# Nanobody substitutions against a DUF5611 domain-containing protein

The target is a DUF5611 domain-containing protein from Thermoplasmata.

Target sequence: MREYKIKKGHNVDLQDLVHKYFGVKGDVEKGFKFNAGAIGIVFIQKKGSSLFIDVEPSREKCSDFSVIRKWNDFLFEATGKTAKERKKELTKI

Starting nanobody binder, numbered sequentially: QVQLVESGGGLVQAGDSLRLSCAASGRTSIIYFMAWFRQAPGKEREFVAAIRWSGSNTYYADSVRGRFTISKDNAKNTVNLRMNSLKSEDTAIYYCAALLYYDFISWYRAKAYDYWGQGTQVTVSS

Predicted complex (target, then binder):
Amino acid sequence: MREYKIKKGHNVDLQDLVHKYFGVKGDVEKGFKFNAGAIGIVFIQKKGSSLFIDVEPSREKCSDFSVIRKWNDFLFEATGKTAKERKKELTKI
Amino acid sequence: QVQLVESGGGLVQAGDSLRLSCAASGRTSIIYFMAWFRQAPGKEREFVAAIRWSGSNTYYADSVRGRFTISKDNAKNTVNLRMNSLKSEDTAIYYCAALLYYDFISWYRAKAYDYWGQGTQVTVSS
């Protein structure tokens, strides 16, 4: 489970965003799991200004870099933060 | 921020078993995956096995599936690789690695791993 802090002032309808990227509907406040194909099984939950995500990766290797870009684009739209910013925050004391 | 130290390598005969261990220290709570990679002379470093640090899911290269078992002990901050039915093709330097940031295809790619141990030699004689 990873916590992603949402950028201050960043406001997005997370349910619409999940539907846009993955074609699924669910209660993001209660949290739900969905199959994201080559990404794997995703759990997602919004709690206040934080986004909690767990990914059970697919056991099959994927060489399609567009799927990586799709995932990073989704996280950028959901949080307002780039992959570099999210990684830096993870390692911050 | 994370240090990894491998142990348990050595010289064994084909068909033997061997157990590698990796001790993790530092900020181990930020680890997402622990993995073993190996590198034979003249070859690129290749994925062997990975385990989710906060779960129980395991991932294996096809060449070792059914013979190797990755496991962890979070209380001791260790990851183990039990290698059964060893073959001469398993001869390599084995590296422990830790991945902090997951993108979904990273578990098999060496470039995705942020911290590495020094490696331990495994030699399988026929």

Every structure and effect on binding described here comes from computation, not experiment.

## Variant 1

Problem: How would binding shift if the starting binder took on p.Ser54Asp and p.Tyr108Asn?

Solution: It would likely weaken. Binder Ser54 only grazes target Met1, but Tyr108 packs against target Lys61 and hydrogen-bonds to the Cys62 backbone. Losing that ring may matter, though the variant has no reliable pose to explain the result. The starting design remains the parent sequence, the best so far.

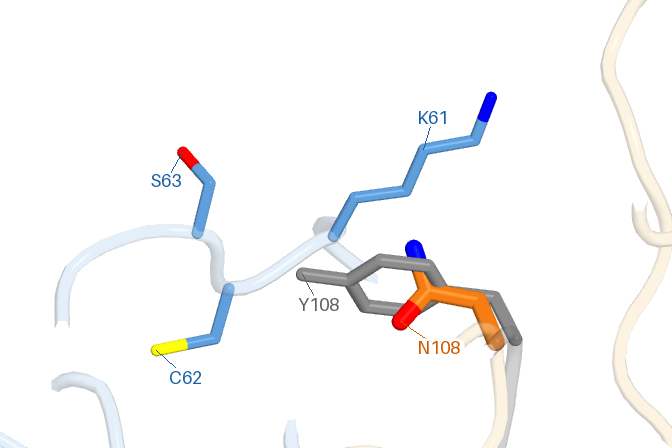
p.Tyr108Asn near target Lys61, Cys62 and Ser63, with the old side chain gray, the new one orange and the target blue. Each close-up shows one of several predicted models, with close polar atoms joined by dashes; the text goes by what most predictions agree on, which may be fewer bonds.

## Variant 2

Problem: True or false: compared with the parent sequence, p.Tyr59Asp with p.Leu100Val changes binding very little.

Solution: False; predicted binding deteriorates. In the parent, binder Tyr59 rests on target Pro57 and Arg59, while Leu100's backbone hydrogen-bonds to target Arg2. Both replacements offer less packing surface, but their contacts cannot be modelled with confidence.

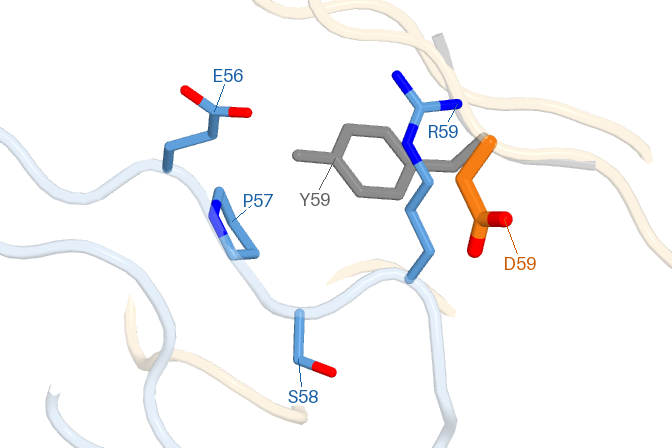
p.Tyr59Asp, laid onto the parent's pose, near target Pro57 and Arg59.

## Variant 3

Problem: Do p.Ser29Gln and p.Arg109Trp strengthen the binder's hold on the target?

Solution: No, predicted binding stays roughly where it was, and neither is kept. Binder position 29 loses only a glancing contact with target Arg2. Trp109 leans on target Phe65 as the arginine did, apparently adding little.

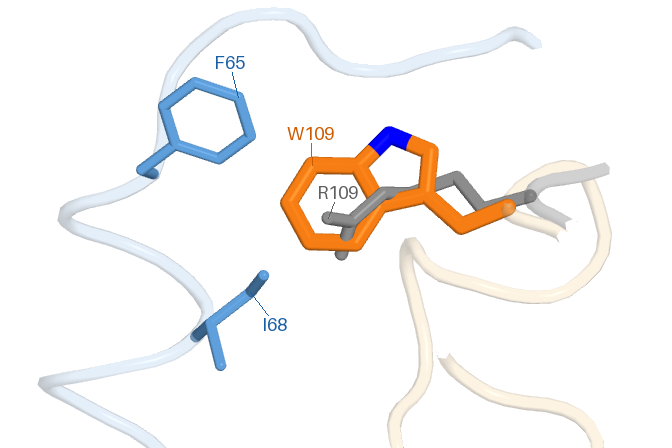
p.Arg109Trp near target Phe65 and Ile68.

## Variant 4

Problem: Predict the direction in which p.Ser29Trp and p.Tyr32Ala shift affinity.

Solution: Downward; affinity likely drops. Binder Trp29 finds no steady partner. Ala32 lacks the hydroxyl that bonded to the target's Val55 backbone and merely brushes target Arg2. That lost bond is a plausible cause, though it is not isolated here.

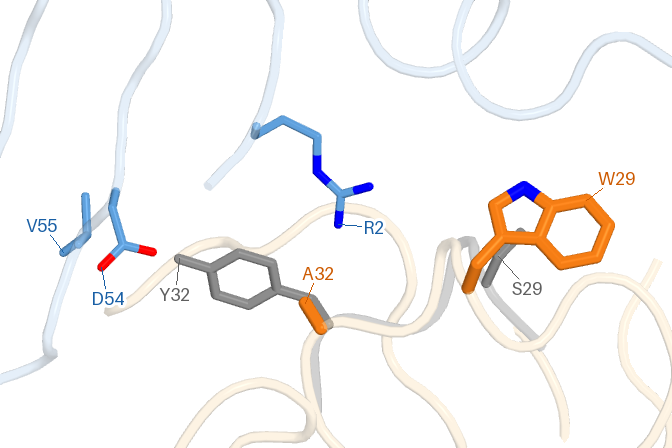
p.Tyr32Ala and p.Ser29Trp near target Arg2, Asp54 and Val55.

## Variant 5

Problem: How is binding affected by p.Tyr101Phe and p.Arg109Ser?

Solution: It isn't much, in the prediction, and the parent stays. Binder Phe101 gives up a hydrogen bond to target Arg86 but packs on Lys87 and Leu90, while binder Asp103 gains a salt bridge to Arg86. Ser109 lets go of target Phe65. These gains and losses may cancel.

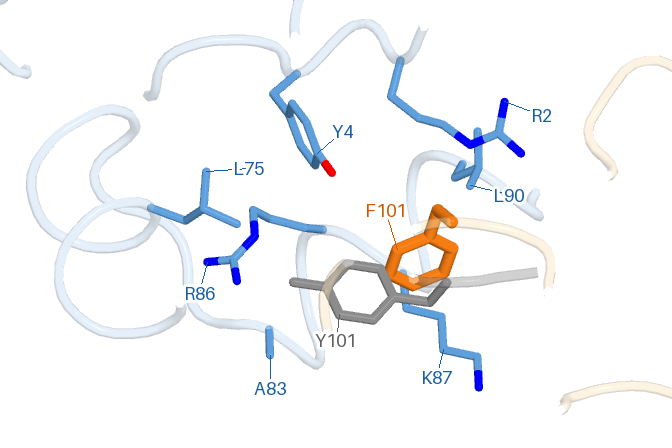
p.Tyr101Phe near target Arg86, Lys87 and Leu90.

## Variant 6

Problem: Assess whether p.Ser29Asp with p.Tyr59Glu is likely to gain or lose affinity.

Solution: It is likely to lose affinity. No dependable pose emerges, so the cause is uncertain. Binder Ser29 had little contact to lose, whereas an acid again replaces the Tyr59 ring that covered target Pro57 and Arg59.

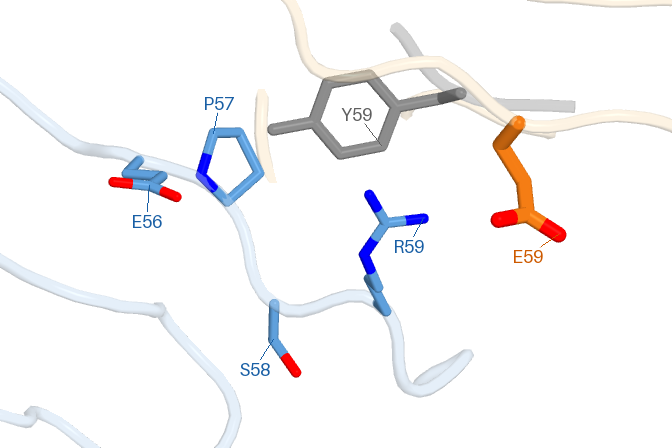
p.Tyr59Glu near target Glu56, Pro57 and Arg59.

## Variant 7

Problem: How would binding shift if the binder took on p.Asn57Arg?

Solution: It would probably not shift, so the parent is unchanged. In CDR2, Asn57's hydrogen bond to target Glu56 becomes a salt bridge. However, Arg57 also lies against target Arg59, and repulsion between these like charges may offset the gain.

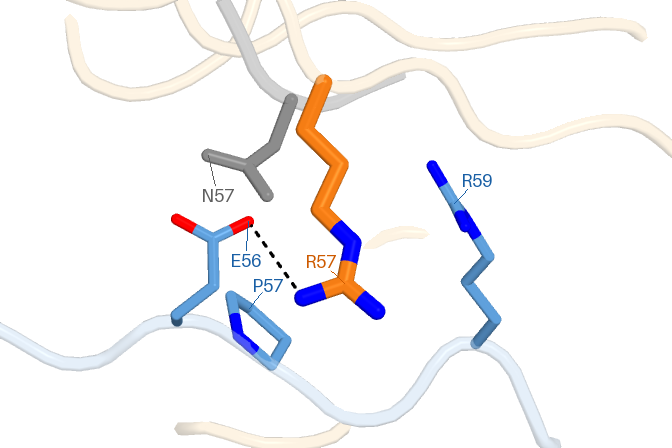
p.Asn57Arg near target Glu56, Pro57 and Arg59.

## Variant 8

Problem: True or false: p.Leu100Ile with p.Tyr108Trp changes binding very little.

Solution: False; predicted binding improves, and this variant becomes the parent sequence. In CDR3, Ile100 keeps the backbone bond to target Arg2 and adds packing on Leu90. Trp108 keeps the tyrosine's contacts and spreads its larger ring over target Cys62 and Ser63. Binder Asp103 also pairs with target Arg86. Fuller packing from either substitution could be responsible.

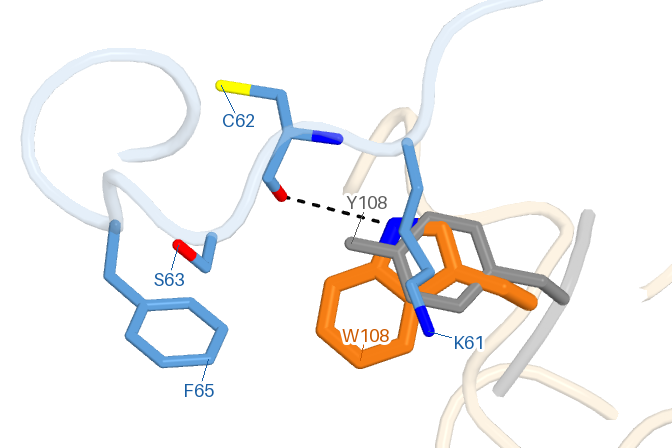
p.Tyr108Trp near target Lys61, Cys62 and Ser63.

## Variant 9

Problem: Does p.Tyr32Ile strengthen the binder's hold?

Solution: No, predicted binding gets weaker. In CDR1, Ile32 packs on target Arg2 but cannot hydrogen-bond to the Val55 backbone. Binder Tyr102 takes up that bond, while Asp103 loses its salt bridge to target Arg86. Hydrophobic contact alone seems a poor replacement for tyrosine here.

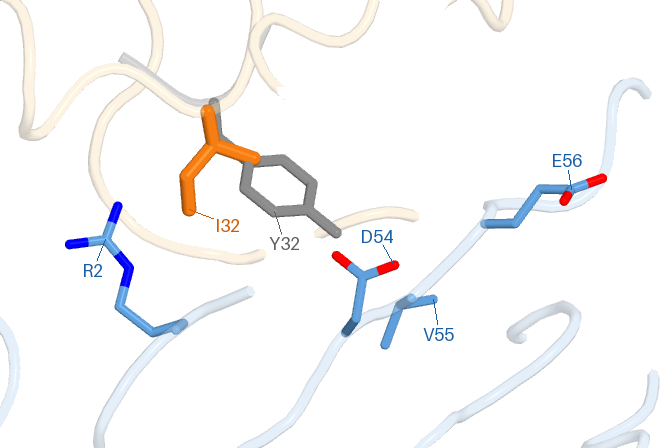
p.Tyr32Ile near target Arg2 and Val55.

## Variant 10

Problem: Predict the direction in which p.Arg52Asn shifts affinity.

Solution: Downward; affinity likely drops. Binder Arg52 forms a salt bridge with target Asp54 and a hydrogen bond to the Val55 backbone. Short, neutral Asn52 keeps neither, suggesting that this acidic strand calls for reach and positive charge.

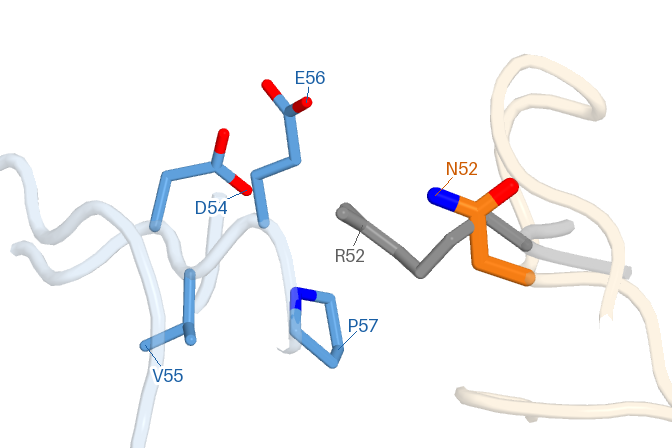
p.Arg52Asn near target Asp54, Val55 and Glu56.

## Variant 11

Problem: How is binding affected by p.Arg52Lys and p.Ile105Tyr?

Solution: Predicted binding hardly moves, and neither is kept. Binder Lys52 loses the bond to target Val55 but preserves the salt bridge to Asp54, which also gains a hydrogen bond from binder Tyr32. Tyr105 drops the isoleucine's contact with target Ile39. The retained charge may explain why lysine is tolerated.

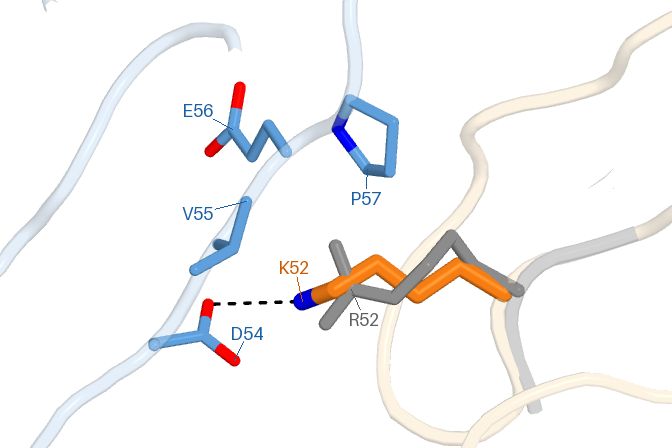
p.Arg52Lys near target Asp54 and Val55.

## Variant 12

Problem: Assess whether p.Asn57Arg with p.Tyr102Ile is likely to gain or lose affinity.

Solution: It is likely to gain affinity, and it becomes the parent sequence. Binder Tyr102 rested on target Val55. Ile102 instead nestles against target Arg2, Tyr4 and Ile53, with its backbone hydrogen-bonded to Trp71. Arg57 again pairs with target Glu56. Since p.Asn57Arg alone made little difference in an earlier parent, the fit of the compact isoleucine is the likelier cause.

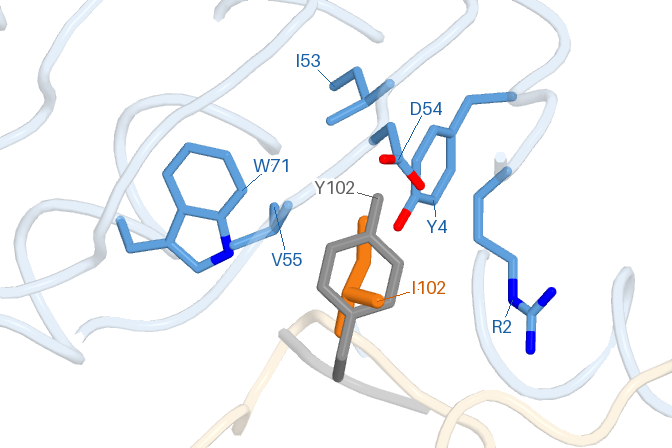
p.Tyr102Ile near target Arg2, Tyr4, Ile53 and Trp71.

## Variant 13

Problem: How would binding shift if the binder took on p.Phe33Leu?

Solution: It would probably strengthen, so the substitution joins the parent sequence. Binder Phe33 packed on target Pro57, yet Leu33 makes no steady contact. The benefit looks indirect: a smaller side chain may let CDR2 settle, as binder Ser56 gains a hydrogen bond to target Glu56 and Arg57 gains one to the Pro57 backbone.

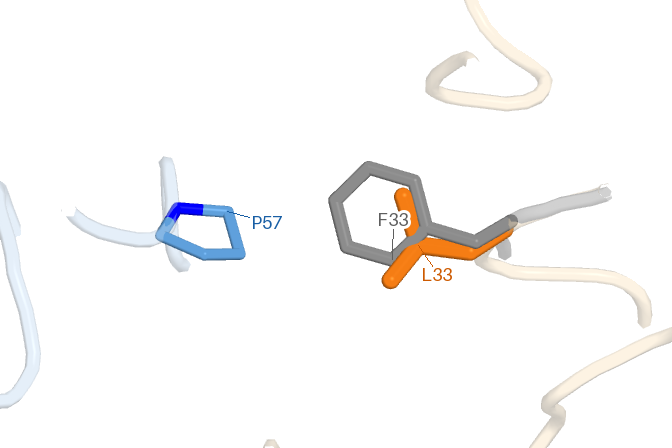
p.Phe33Leu near target Pro57.

## Variant 14

Problem: True or false: p.Ile31Leu with p.Tyr32Leu changes binding very little.

Solution: False; predicted binding deteriorates. Binder position 31 skims target Arg2 either way. Tyr32 now packs on that arginine and hydrogen-bonds to target Asp54 and the Val55 backbone. Leu32 manages only faint contacts, which probably accounts for the decline.

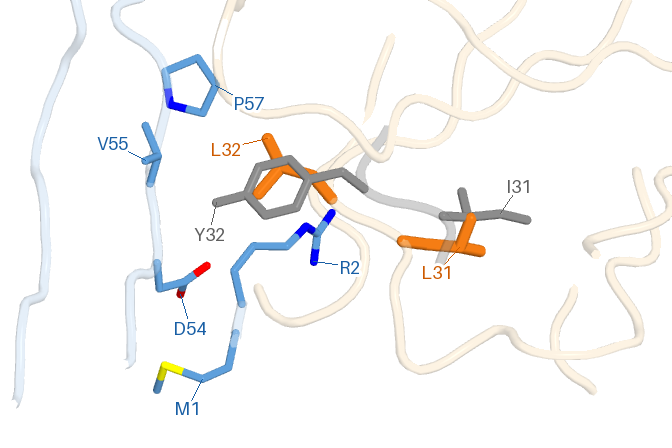
p.Tyr32Leu and p.Ile31Leu near target Arg2, Asp54 and Val55.

## Variant 15

Problem: Do p.Arg57Lys and p.Tyr59His strengthen the binder's hold?

Solution: No, predicted binding gets much weaker. Binder Lys57 still touches target Glu56 but loses the salt bridge. The smaller His59 no longer packs on target Pro57 and Arg59. Both positions give up hydrogen bonds to the Pro57 backbone, so either may contribute.

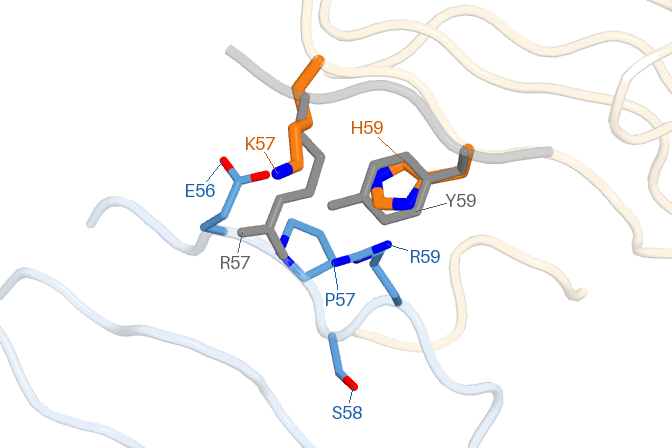
p.Arg57Lys and p.Tyr59His near target Glu56, Pro57 and Arg59.

## Variant 16

Problem: Predict the direction in which p.Tyr32Asn shifts affinity.

Solution: Downward; affinity likely drops. Binder Asn32 keeps the hydrogen bond to the target's Val55 backbone but loses the packing on Arg2 and the bond to Asp54. Together with the isoleucine result, this suggests the position needs both tyrosine's ring and its polar tip.

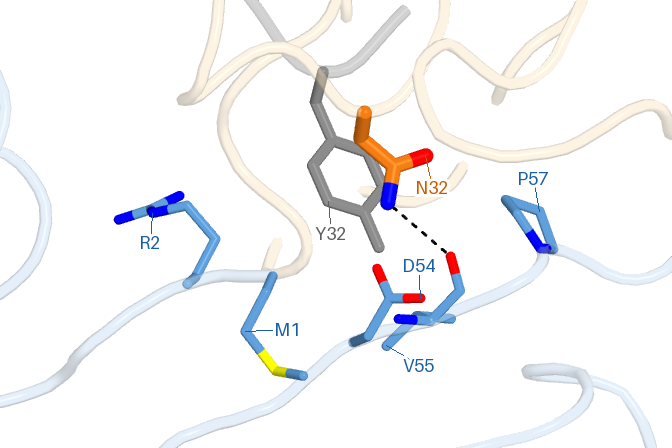
p.Tyr32Asn near target Arg2, Asp54 and Val55.

## Variant 17

Problem: How is binding affected by p.Ile30Lys and p.Tyr59Ser?

Solution: Very negatively, according to the prediction. Binder Lys30 retains the backbone bond to target Arg2 but stops packing on Leu90. Ser59 loses the hold on target Pro57 and scarcely reaches Arg59. Removing packing at two separate patches may explain the size of the drop.

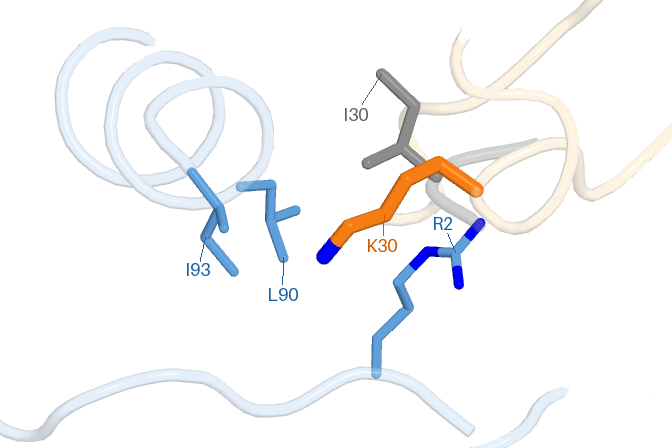
p.Ile30Lys near target Arg2, Leu90 and Ile93.

## Variant 18

Problem: Assess whether p.Arg57Lys with p.Asp103Ile is likely to gain or lose affinity.

Solution: It is likely to lose a great deal. Binder Asp103 forms a salt bridge with target Arg86 and hydrogen bonds with Tyr4 and Asn72, all of which nonpolar Ile103 abandons. Lys57 loses the salt bridge to target Glu56 yet stays near the like-charged Arg59. Both changes plausibly hurt.

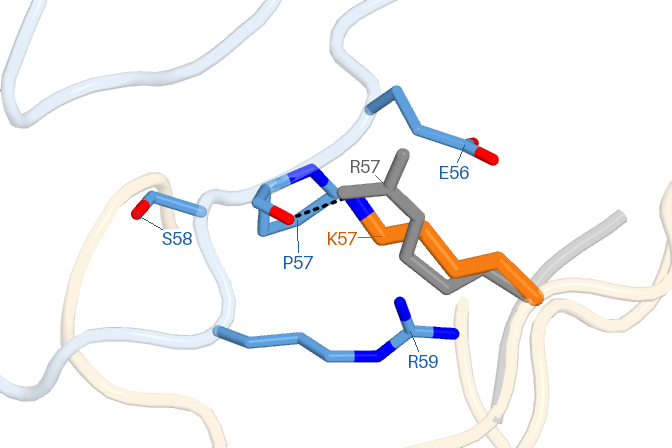
p.Arg57Lys near target Glu56, Pro57 and Arg59.

## Variant 19

Problem: How would binding shift if the binder took on p.Arg52Leu and p.Ile105Pro?

Solution: It would likely weaken. Binder Leu52 packs on target Glu56 and Pro57 but forfeits salt bridges to Asp54 and Glu56. Pro105 keeps the contact with target Pro57 and loses Val55. The decline fits a need for charge at position 52, though the proline may contribute.

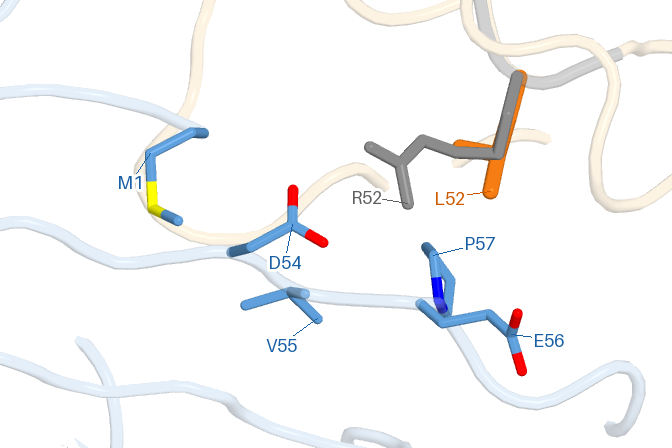
p.Arg52Leu near target Asp54, Glu56 and Pro57.

## What the target wants

The best design is variant 13, which carries p.Phe33Leu, p.Asn57Arg, p.Leu100Ile, p.Tyr102Ile and p.Tyr108Trp. Its interface is modelled confidently, and its predicted binding is far better than the starting design's.

Final binder sequence: QVQLVESGGGLVQAGDSLRLSCAASGRTSIIYLMAWFRQAPGKEREFVAAIRWSGSRTYYADSVRGRFTISKDNAKNTVNLRMNSLKSEDTAIYYCAALIYIDFISWWRAKAYDYWGQGTQVTVSS

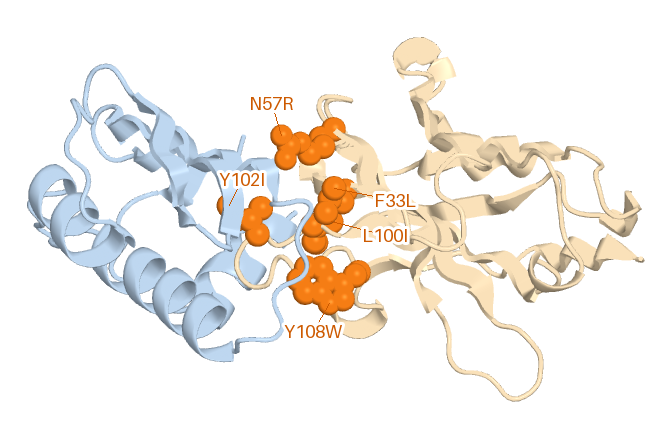
The final complex, with the target pale blue, the binder pale orange and the side chains that differ from the start as orange spheres.

Along the target's Asp54 to Arg59 stretch, the predictions favor tyrosine at binder position 32, a long positive side chain at 52, and leucine over phenylalanine at 33. They also favor keeping Arg57 and Tyr59, although each was replaced only alongside another substitution.

In binder CDR3, with the same caveat, they favor isoleucine at 100 against target Leu90, isoleucine at 102 against Tyr4 and Ile53, aspartate at 103 opposite Arg86, and tryptophan at 108 over Lys61 and Cys62. Binder position 109 appears tolerant.

The predictions argue against shrinking binder Tyr32 or Tyr59, removing the charge at 52 or 103, and trading the packing of Ile30 for a lysine.